Client: My target is the chemotaxis protein CheW from Paenibacillus, with this sequence: MDTLQGEQFIELSVGSETCALRIKDIHEIIKMQGVTDIPFSKPTVKGVINLRGRIIPVMSLRNLLGMPDESYTKTSRIIIICRHEELIGLIVDKVNHITAYEEIHSPLSAAYEESSHGVFLGIASRGEQLIGILELEGLLGN

The starting design is a 65-residue minibinder: PLNLTKKEKRAQLYFLLLQLKIKGQAKNAKEALVALKEEIAREKPDLVATDAEMDAQVKKVWPGQ

Structure prediction before any mutation:
Amino acid sequence: MDTLQGEQFIELSVGSETCALRIKDIHEIIKMQGVTDIPFSKPTVKGVINLRGRIIPVMSLRNLLGMPDESYTKTSRIIIICRHEELIGLIVDKVNHITAYEEIHSPLSAAYEESSHGVFLGIASRGEQLIGILELEGLLGN
Amino acid sequence: PLNLTKKEKRAQLYFLLLQLKIKGQAKNAKEALVALKEEIAREKPDLVATDAEMDAQVKKVWPGQ
């Protein structure tokens, strides 16, 4: 019931949204670097990077959340996540800080039946700020 | 079941709409409002939201509509 209450998260910004990822899902956070384009059919995949000899696909979190792309800035980062022993890079507009949340609510979970997972694992609040805790399985599909 | 603050209700509506958009279950504000009402009726019938409350969140996810 409170598996999220004791965890730490990376809080991040993407467009007008504040989101969070569980620290245990994160391999590392790196500065933006050149992404090598690969001819693929998925528009959310921006290409690949070479991370110390590993070829890692890089996706835009903006695109995954249905937001238009924008130019990267000095605050843009690539968050390398680990999912099913695979590394995937997520481009975000800014990494804010590491935090725990005292108040986390379950999302409307039954709305997720078609793909077995919802996009949000939880909805945290800090004062007036609302933070969507991302569910990587639902967000990334498959 | 329904001691949601106004903030919690707005959050639940907003993130459900965002999920509908991400999953392709609504393509515009009109479809989003219909889908939102259907999901609430099916999955959270205890969540009481006015048309004004729902429309306010639809406009955040679908600006300009």

How does it sit on the target?

Consultant: The structures and binding effects here are all computed predictions, not measurements. The binder lays its first helix across CheW. In the middle, binder A11, F15 and L18 cover a hydrophobic patch formed by target F120, I123, L130 and G132. On either side, binder K7, Q12, Q19, K21 and K23 hydrogen bond to the target's backbone. Beyond that helix, binder E43 and K44 touch the target loop carrying L108 and A110. Each step is compared with the parent, meaning the best design so far.

Client: What happens with Y14Q and K21E together, both in the first helix?

Consultant: In the parent, Y14 rests against target E17 and hydrogen bonds to it, while K21 bonds to the backbone of target G66. The pair is predicted to be deleterious, and the variant has no reliable pose. Glutamate cannot donate lysine's hydrogen bond, and glutamine lacks tyrosine's ring, so either edit could be responsible.

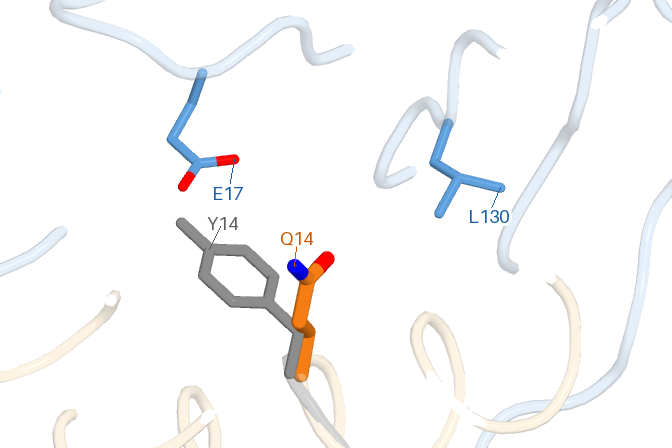
Y14Q is overlaid on the parent's pose near target E17 and L130, with the old side chain gray, the new one orange and target residues blue. The close-ups each come from a single predicted structure, whose polar contacts are dashed; only those that persist from model to model count as bonds in the text.

Client: What about K23Y, near the end of that helix?

Consultant: K23 lies against target V119 and hydrogen bonds to the backbone of target G138. The variant is predicted to bind worse. Its placement is uncertain, so the contacts do not show why tyrosine fares poorly here.

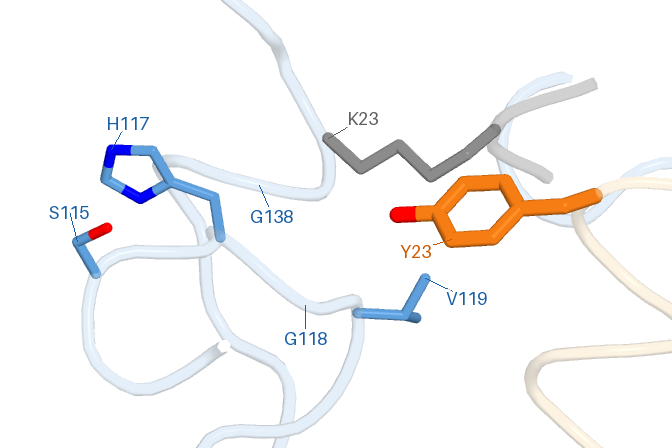
K23Y is shown with target H117, G118, V119 and G138.

Client: And reversing a charge with E8K?

Consultant: E8, early in the first helix, touches target H105 and forms a hydrogen bond with it. The modelled interface deteriorates, leaving no dependable pose. Lysine cannot accept a hydrogen bond, which may be what the histidine asks of this position.

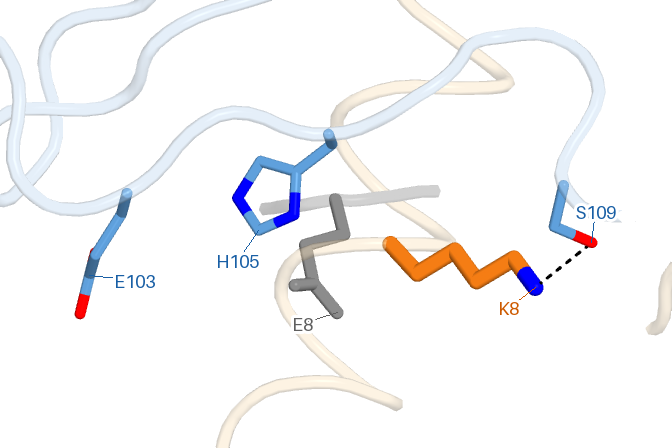
E8K appears beside target E103, H105 and S109.

Client: How do K7L and Q12F fare as a pair?

Consultant: K7 bonds to the backbone of target G127 and lies along target E128 and L130. Q12 bonds to the backbone of target S106 and L108. This step underperforms in silico, with no clear binding arrangement. Neither new side chain can make those hydrogen bonds, a plausible cost, though the two effects cannot be separated.

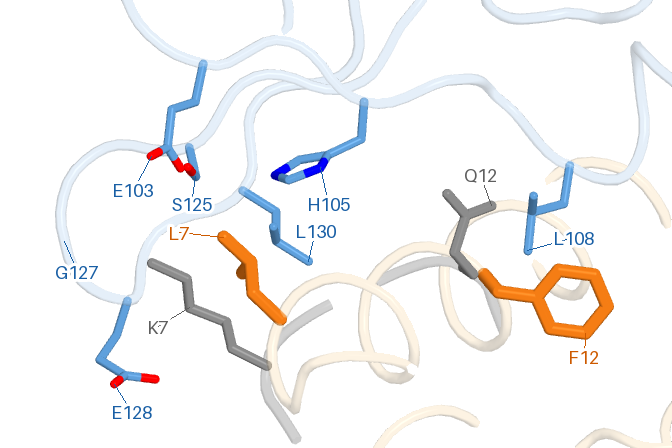
K7L and Q12F are drawn with target H105, L108, G127, E128 and L130.

Client: What does E8Q do?

Consultant: It replaces the same glutamate that bonds to target H105, and it is predicted to be deleterious. No trustworthy pose emerges. Glutamine keeps roughly the shape of glutamate, so this result and E8K together suggest that the negative charge matters in this parent.

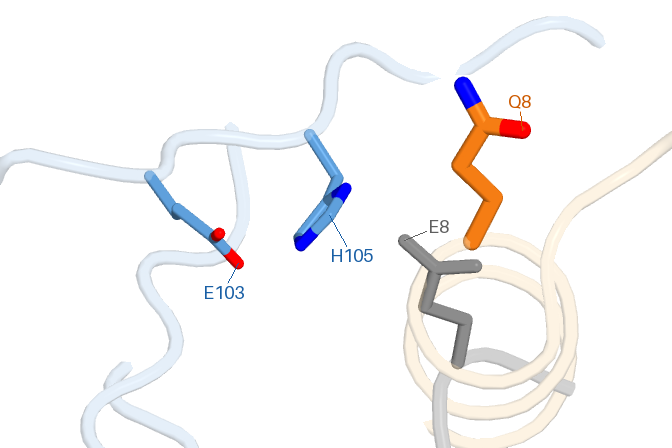
E8Q is shown next to target E103 and H105.

Client: And I22E?

Consultant: I22, late in the first helix, sits against target L65 and V119. The variant is predicted to bind worse and cannot be placed with confidence. A carboxylate would probably give up water between those hydrophobic side chains without gaining a polar partner in return.

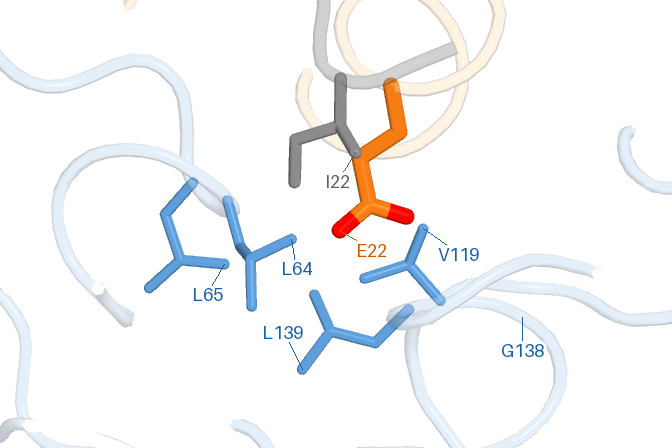
I22E is laid onto the parent's pose among target L64, L65, V119 and L139.

Client: Suppose R10Y and Q19F go in together.

Consultant: Both are in the first helix. R10 only grazes target E128, whereas Q19 contacts target V119 and bonds to its backbone. The modelled interface deteriorates, and the pose is unresolved. Losing the glutamine's hydrogen bond is a reasonable suspect, but R10Y may also contribute.

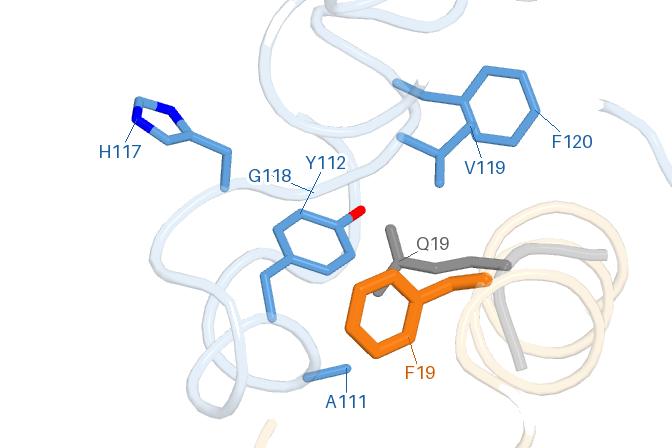
Q19F is superimposed on the parent's pose near target Y112, V119 and F120.

Client: What is the effect of F15G?

Consultant: F15 sets its ring against target F120, I123 and G132, in the middle of the site. The edit is predicted to be deleterious, with no convincing pose. Glycine likely leaves that patch uncovered, and its flexibility may also weaken the helix.

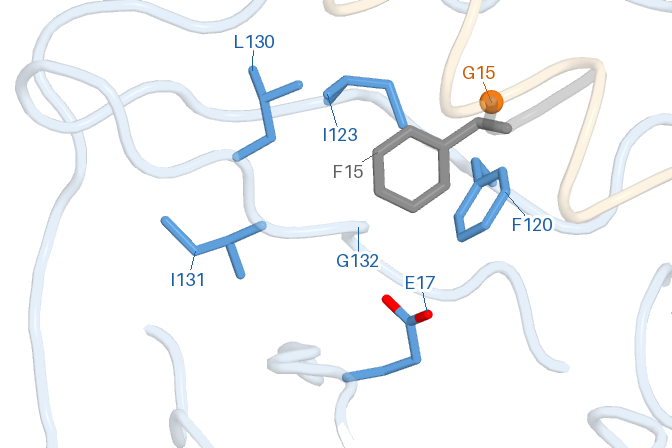
F15G is shown facing target F120, I123, L130 and G132.

Client: And F15V at the same position?

Consultant: The same ring contacts with target F120, I123 and G132 are at stake. Valine underperforms in silico and gives no settled pose. It is hydrophobic, but probably too short to reach as far as the ring, and its branching near the backbone suits helices poorly.

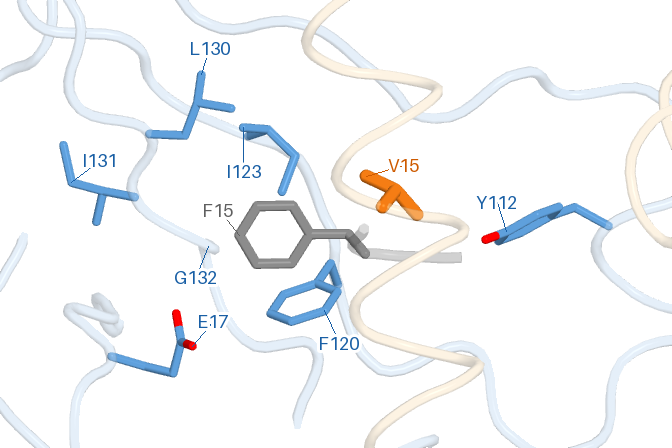
F15V appears with target F120, I123, I131 and G132.

Client: How about Q12V with Q25H?

Consultant: Q12 holds the backbone of target S106 and L108, while Q25, in a binder loop, has no lasting contact with CheW. The variant is predicted to bind worse, and its position is uncertain. Valine cannot replace the amide's hydrogen bonds, which may explain the result, although this step does not isolate it.

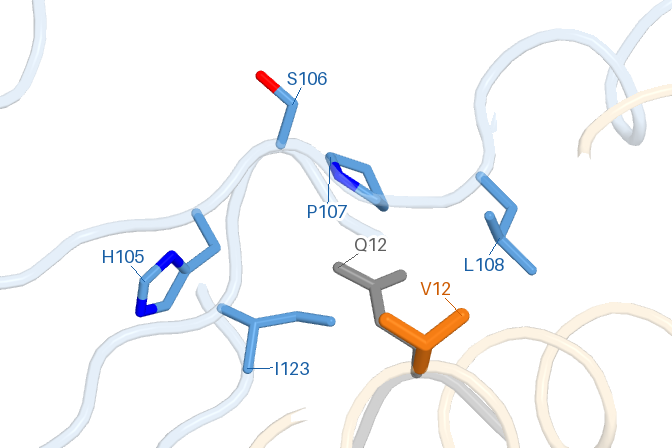
Q12V is overlaid on the parent's pose beside target S106, P107 and L108.

Client: What does F15L give?

Consultant: It again replaces the ring that meets target F120, I123 and G132. The modelled interface deteriorates, with no reliable pose to inspect. Leucine is both hydrophobic and comfortable in helices, so the patch seems to need phenylalanine's size or flat shape as well.

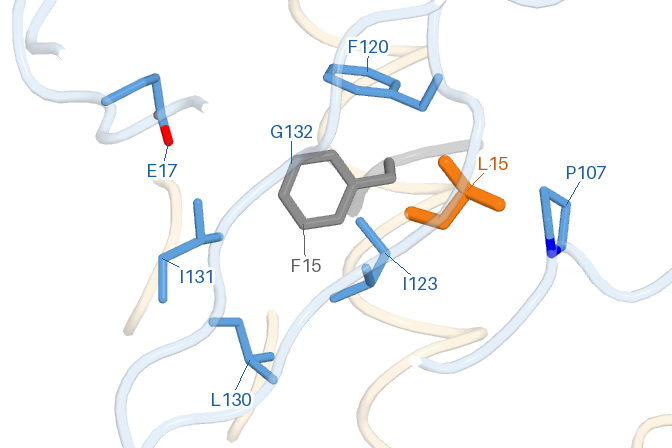
F15L is drawn with target P107, F120, I123 and L130.

Client: And Q19Y alone?

Consultant: Q19 leans on target V119 and hydrogen bonds to its backbone. The edit is predicted to be deleterious, so the starting design remains the parent. The new contacts are unclear, but a bulky, rigid ring may be unable to meet the target's backbone as a flexible amide does. That would also fit the variant containing Q19F.

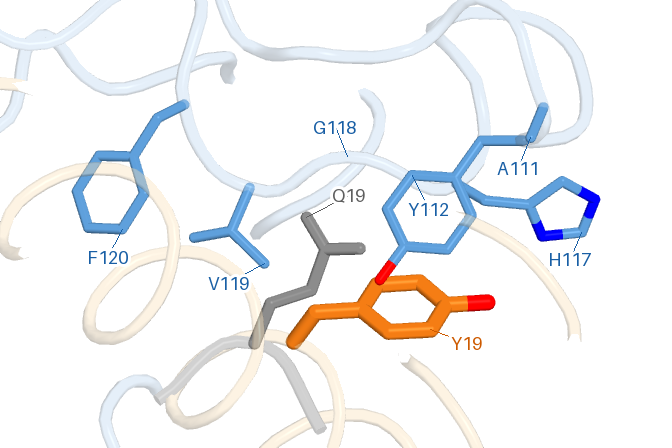
Q19Y is shown near target Y112, G118, V119 and F120.

Client: What happens with I22A?

Consultant: This removes most of the isoleucine that touches target L65 and V119. The variant is predicted to bind far better and becomes the parent. A22 still touches both residues, and elsewhere binder K44 gains contact with target Y112, and binder L47 with target L108. A smaller side chain that favors helices may let the whole binder settle more comfortably. Taken with I22E, this suggests that the position suits something small and nonpolar.

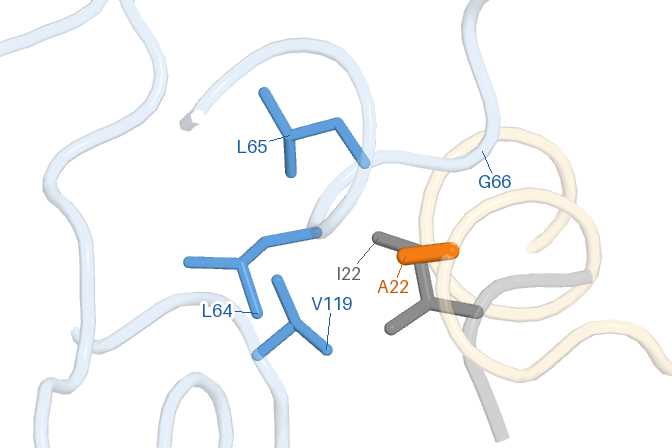
I22A appears among target L64, L65, G66 and V119.

Client: What about E39H, in the second helix?

Consultant: E39 has no persistent target contact in this parent. The edit is predicted to be neutral and is not carried forward. H39 just brushes target Y112, while binder K44 loses its contact with that tyrosine, so the step may simply trade one peripheral contact for another.

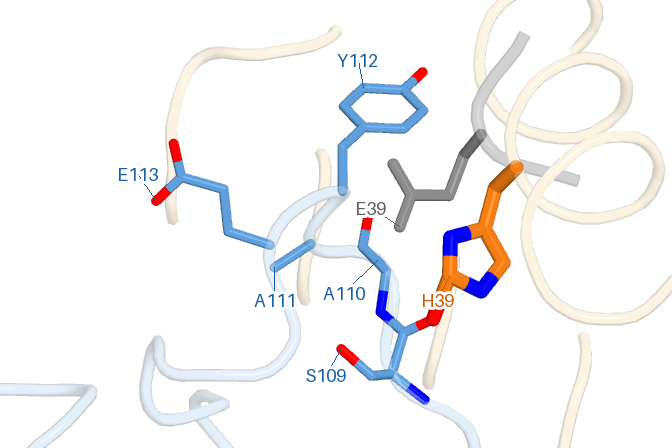
E39H is shown alongside target A110, A111, Y112 and E113.

Client: And L2F combined with F15A?

Consultant: L2, in the binder's opening loop, touches target L108. F15 now nestles against target F120, I123, L130, I131 and G132. The modelled interface deteriorates sharply, and no credible pose remains. Removing the central ring is the likelier cause, given the other edits at position 15, but a cost from L2F cannot be excluded.

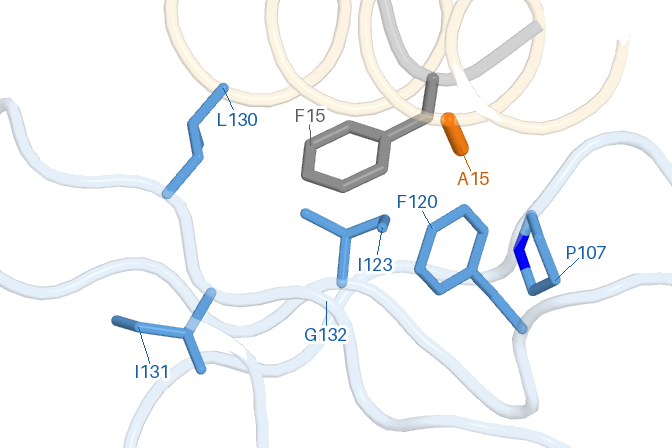
F15A is drawn with target F120, I123, L130, I131 and G132.

Client: How does Q12N compare with the parent?

Consultant: Q12 bonds to the backbone of target S106 and L108 and lies against target P107 and L108. The variant is predicted to bind far worse, without a dependable pose. Asparagine offers the same amide on a chain one carbon shorter, so reach appears to matter as well as hydrogen bonding ability. The earlier pairs containing Q12F and Q12V are consistent with that reading.

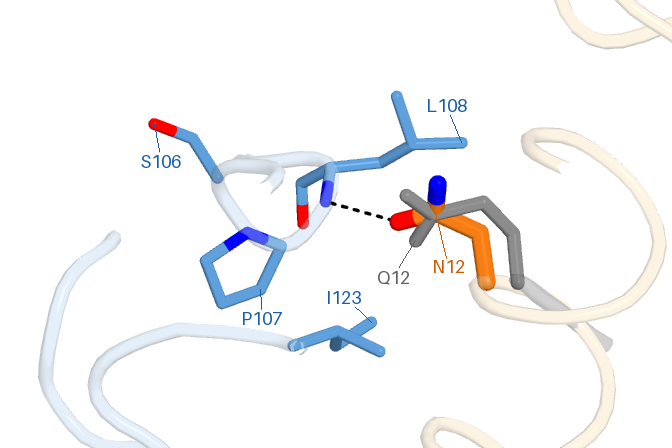
Q12N appears beside target S106, P107, L108 and I123.

Client: What do K23F and A32G do together?

Consultant: In this parent, K23 touches target V119 but no longer bonds to target G138. A32, in the second helix, makes no stable contact with CheW. The pair is predicted to be beneficial, and both edits are carried forward. F23 lies against target G118 and V119, while G32 still has no regular partner.

The ring may cover that loop better than lysine does, but neither edit can take the credit alone. K23Y underperforms in silico on the starting design, so an aromatic ring is not sufficient in itself. The difference could lie in tyrosine's hydroxyl, in having alanine next door at position 22, or in A32G.

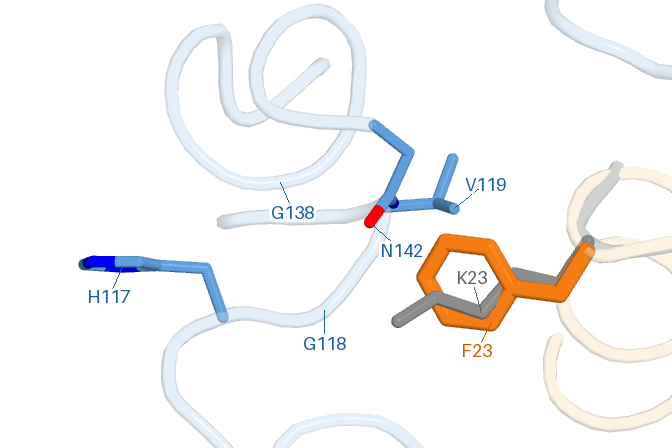
K23F is shown with target H117, G118, V119 and N142.

Client: And K21R?

Consultant: K21 rests against target G66 in this parent. The variant outperforms it in silico, and the edit is kept. R21 forms a salt bridge with target E17, bonds to the backbone of target L65, and touches target G66 and M67. Arginine's longer reach and broad charged head probably let it serve the acid and the backbone at once.

Other contacts shift too. Binder Y14 lets go of target E17, binder L16 moves from target S109 to L108 and A110, and binder Q19 gains a hydrogen bond to the backbone of target L108. Some of the predicted gain may come from this rearrangement.

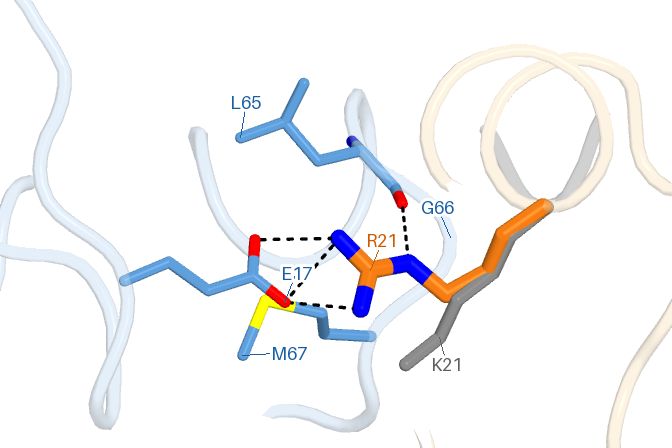
K21R is drawn with target E17, L65, G66 and M67.

Client: Which design ranks highest overall?

Consultant: The one carrying K21R, I22A, K23F and A32G, which is predicted to bind far better than the start and has a confidently modelled interface. Its sequence is: PLNLTKKEKRAQLYFLLLQLRAFGQAKNAKEGLVALKEEIAREKPDLVATDAEMDAQVKKVWPGQ

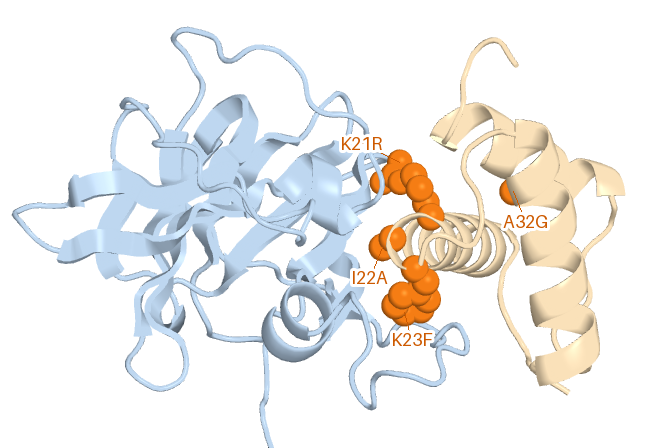
The whole final complex is shown with the target pale blue, the binder pale orange and the side chains that differ from the start as orange spheres.

Client: So what does this target want from a binder?

Consultant: The predictions favor a helix with a hydrophobic center and well-placed polar groups on either side. Binder F15, flanked by A11 and L18, covers the patch around target F120, I123 and L130. Glutamines at binder positions 12 and 19 hydrogen bond to the backbone of the target loop from S106 to A110, while binder L2, L16 and L20 add nonpolar contact along it. Toward the helix's end, the favored combination is arginine at 21 for target E17, a small nonpolar residue at 22 against target L65, and phenylalanine at 23 against target A110, Y112 and V119, though that ring is assessed only alongside A32G.

They argue against smaller side chains at binder position 15, a shorter amide at 12, tyrosine at 19, and bulk or negative charge at 22. On the starting design, they also disfavor tyrosine at 23 and replacing binder E8 with lysine or glutamine. Nonpolar residues at 12 and an acid at 21 look worth avoiding too, although that evidence comes only from paired edits.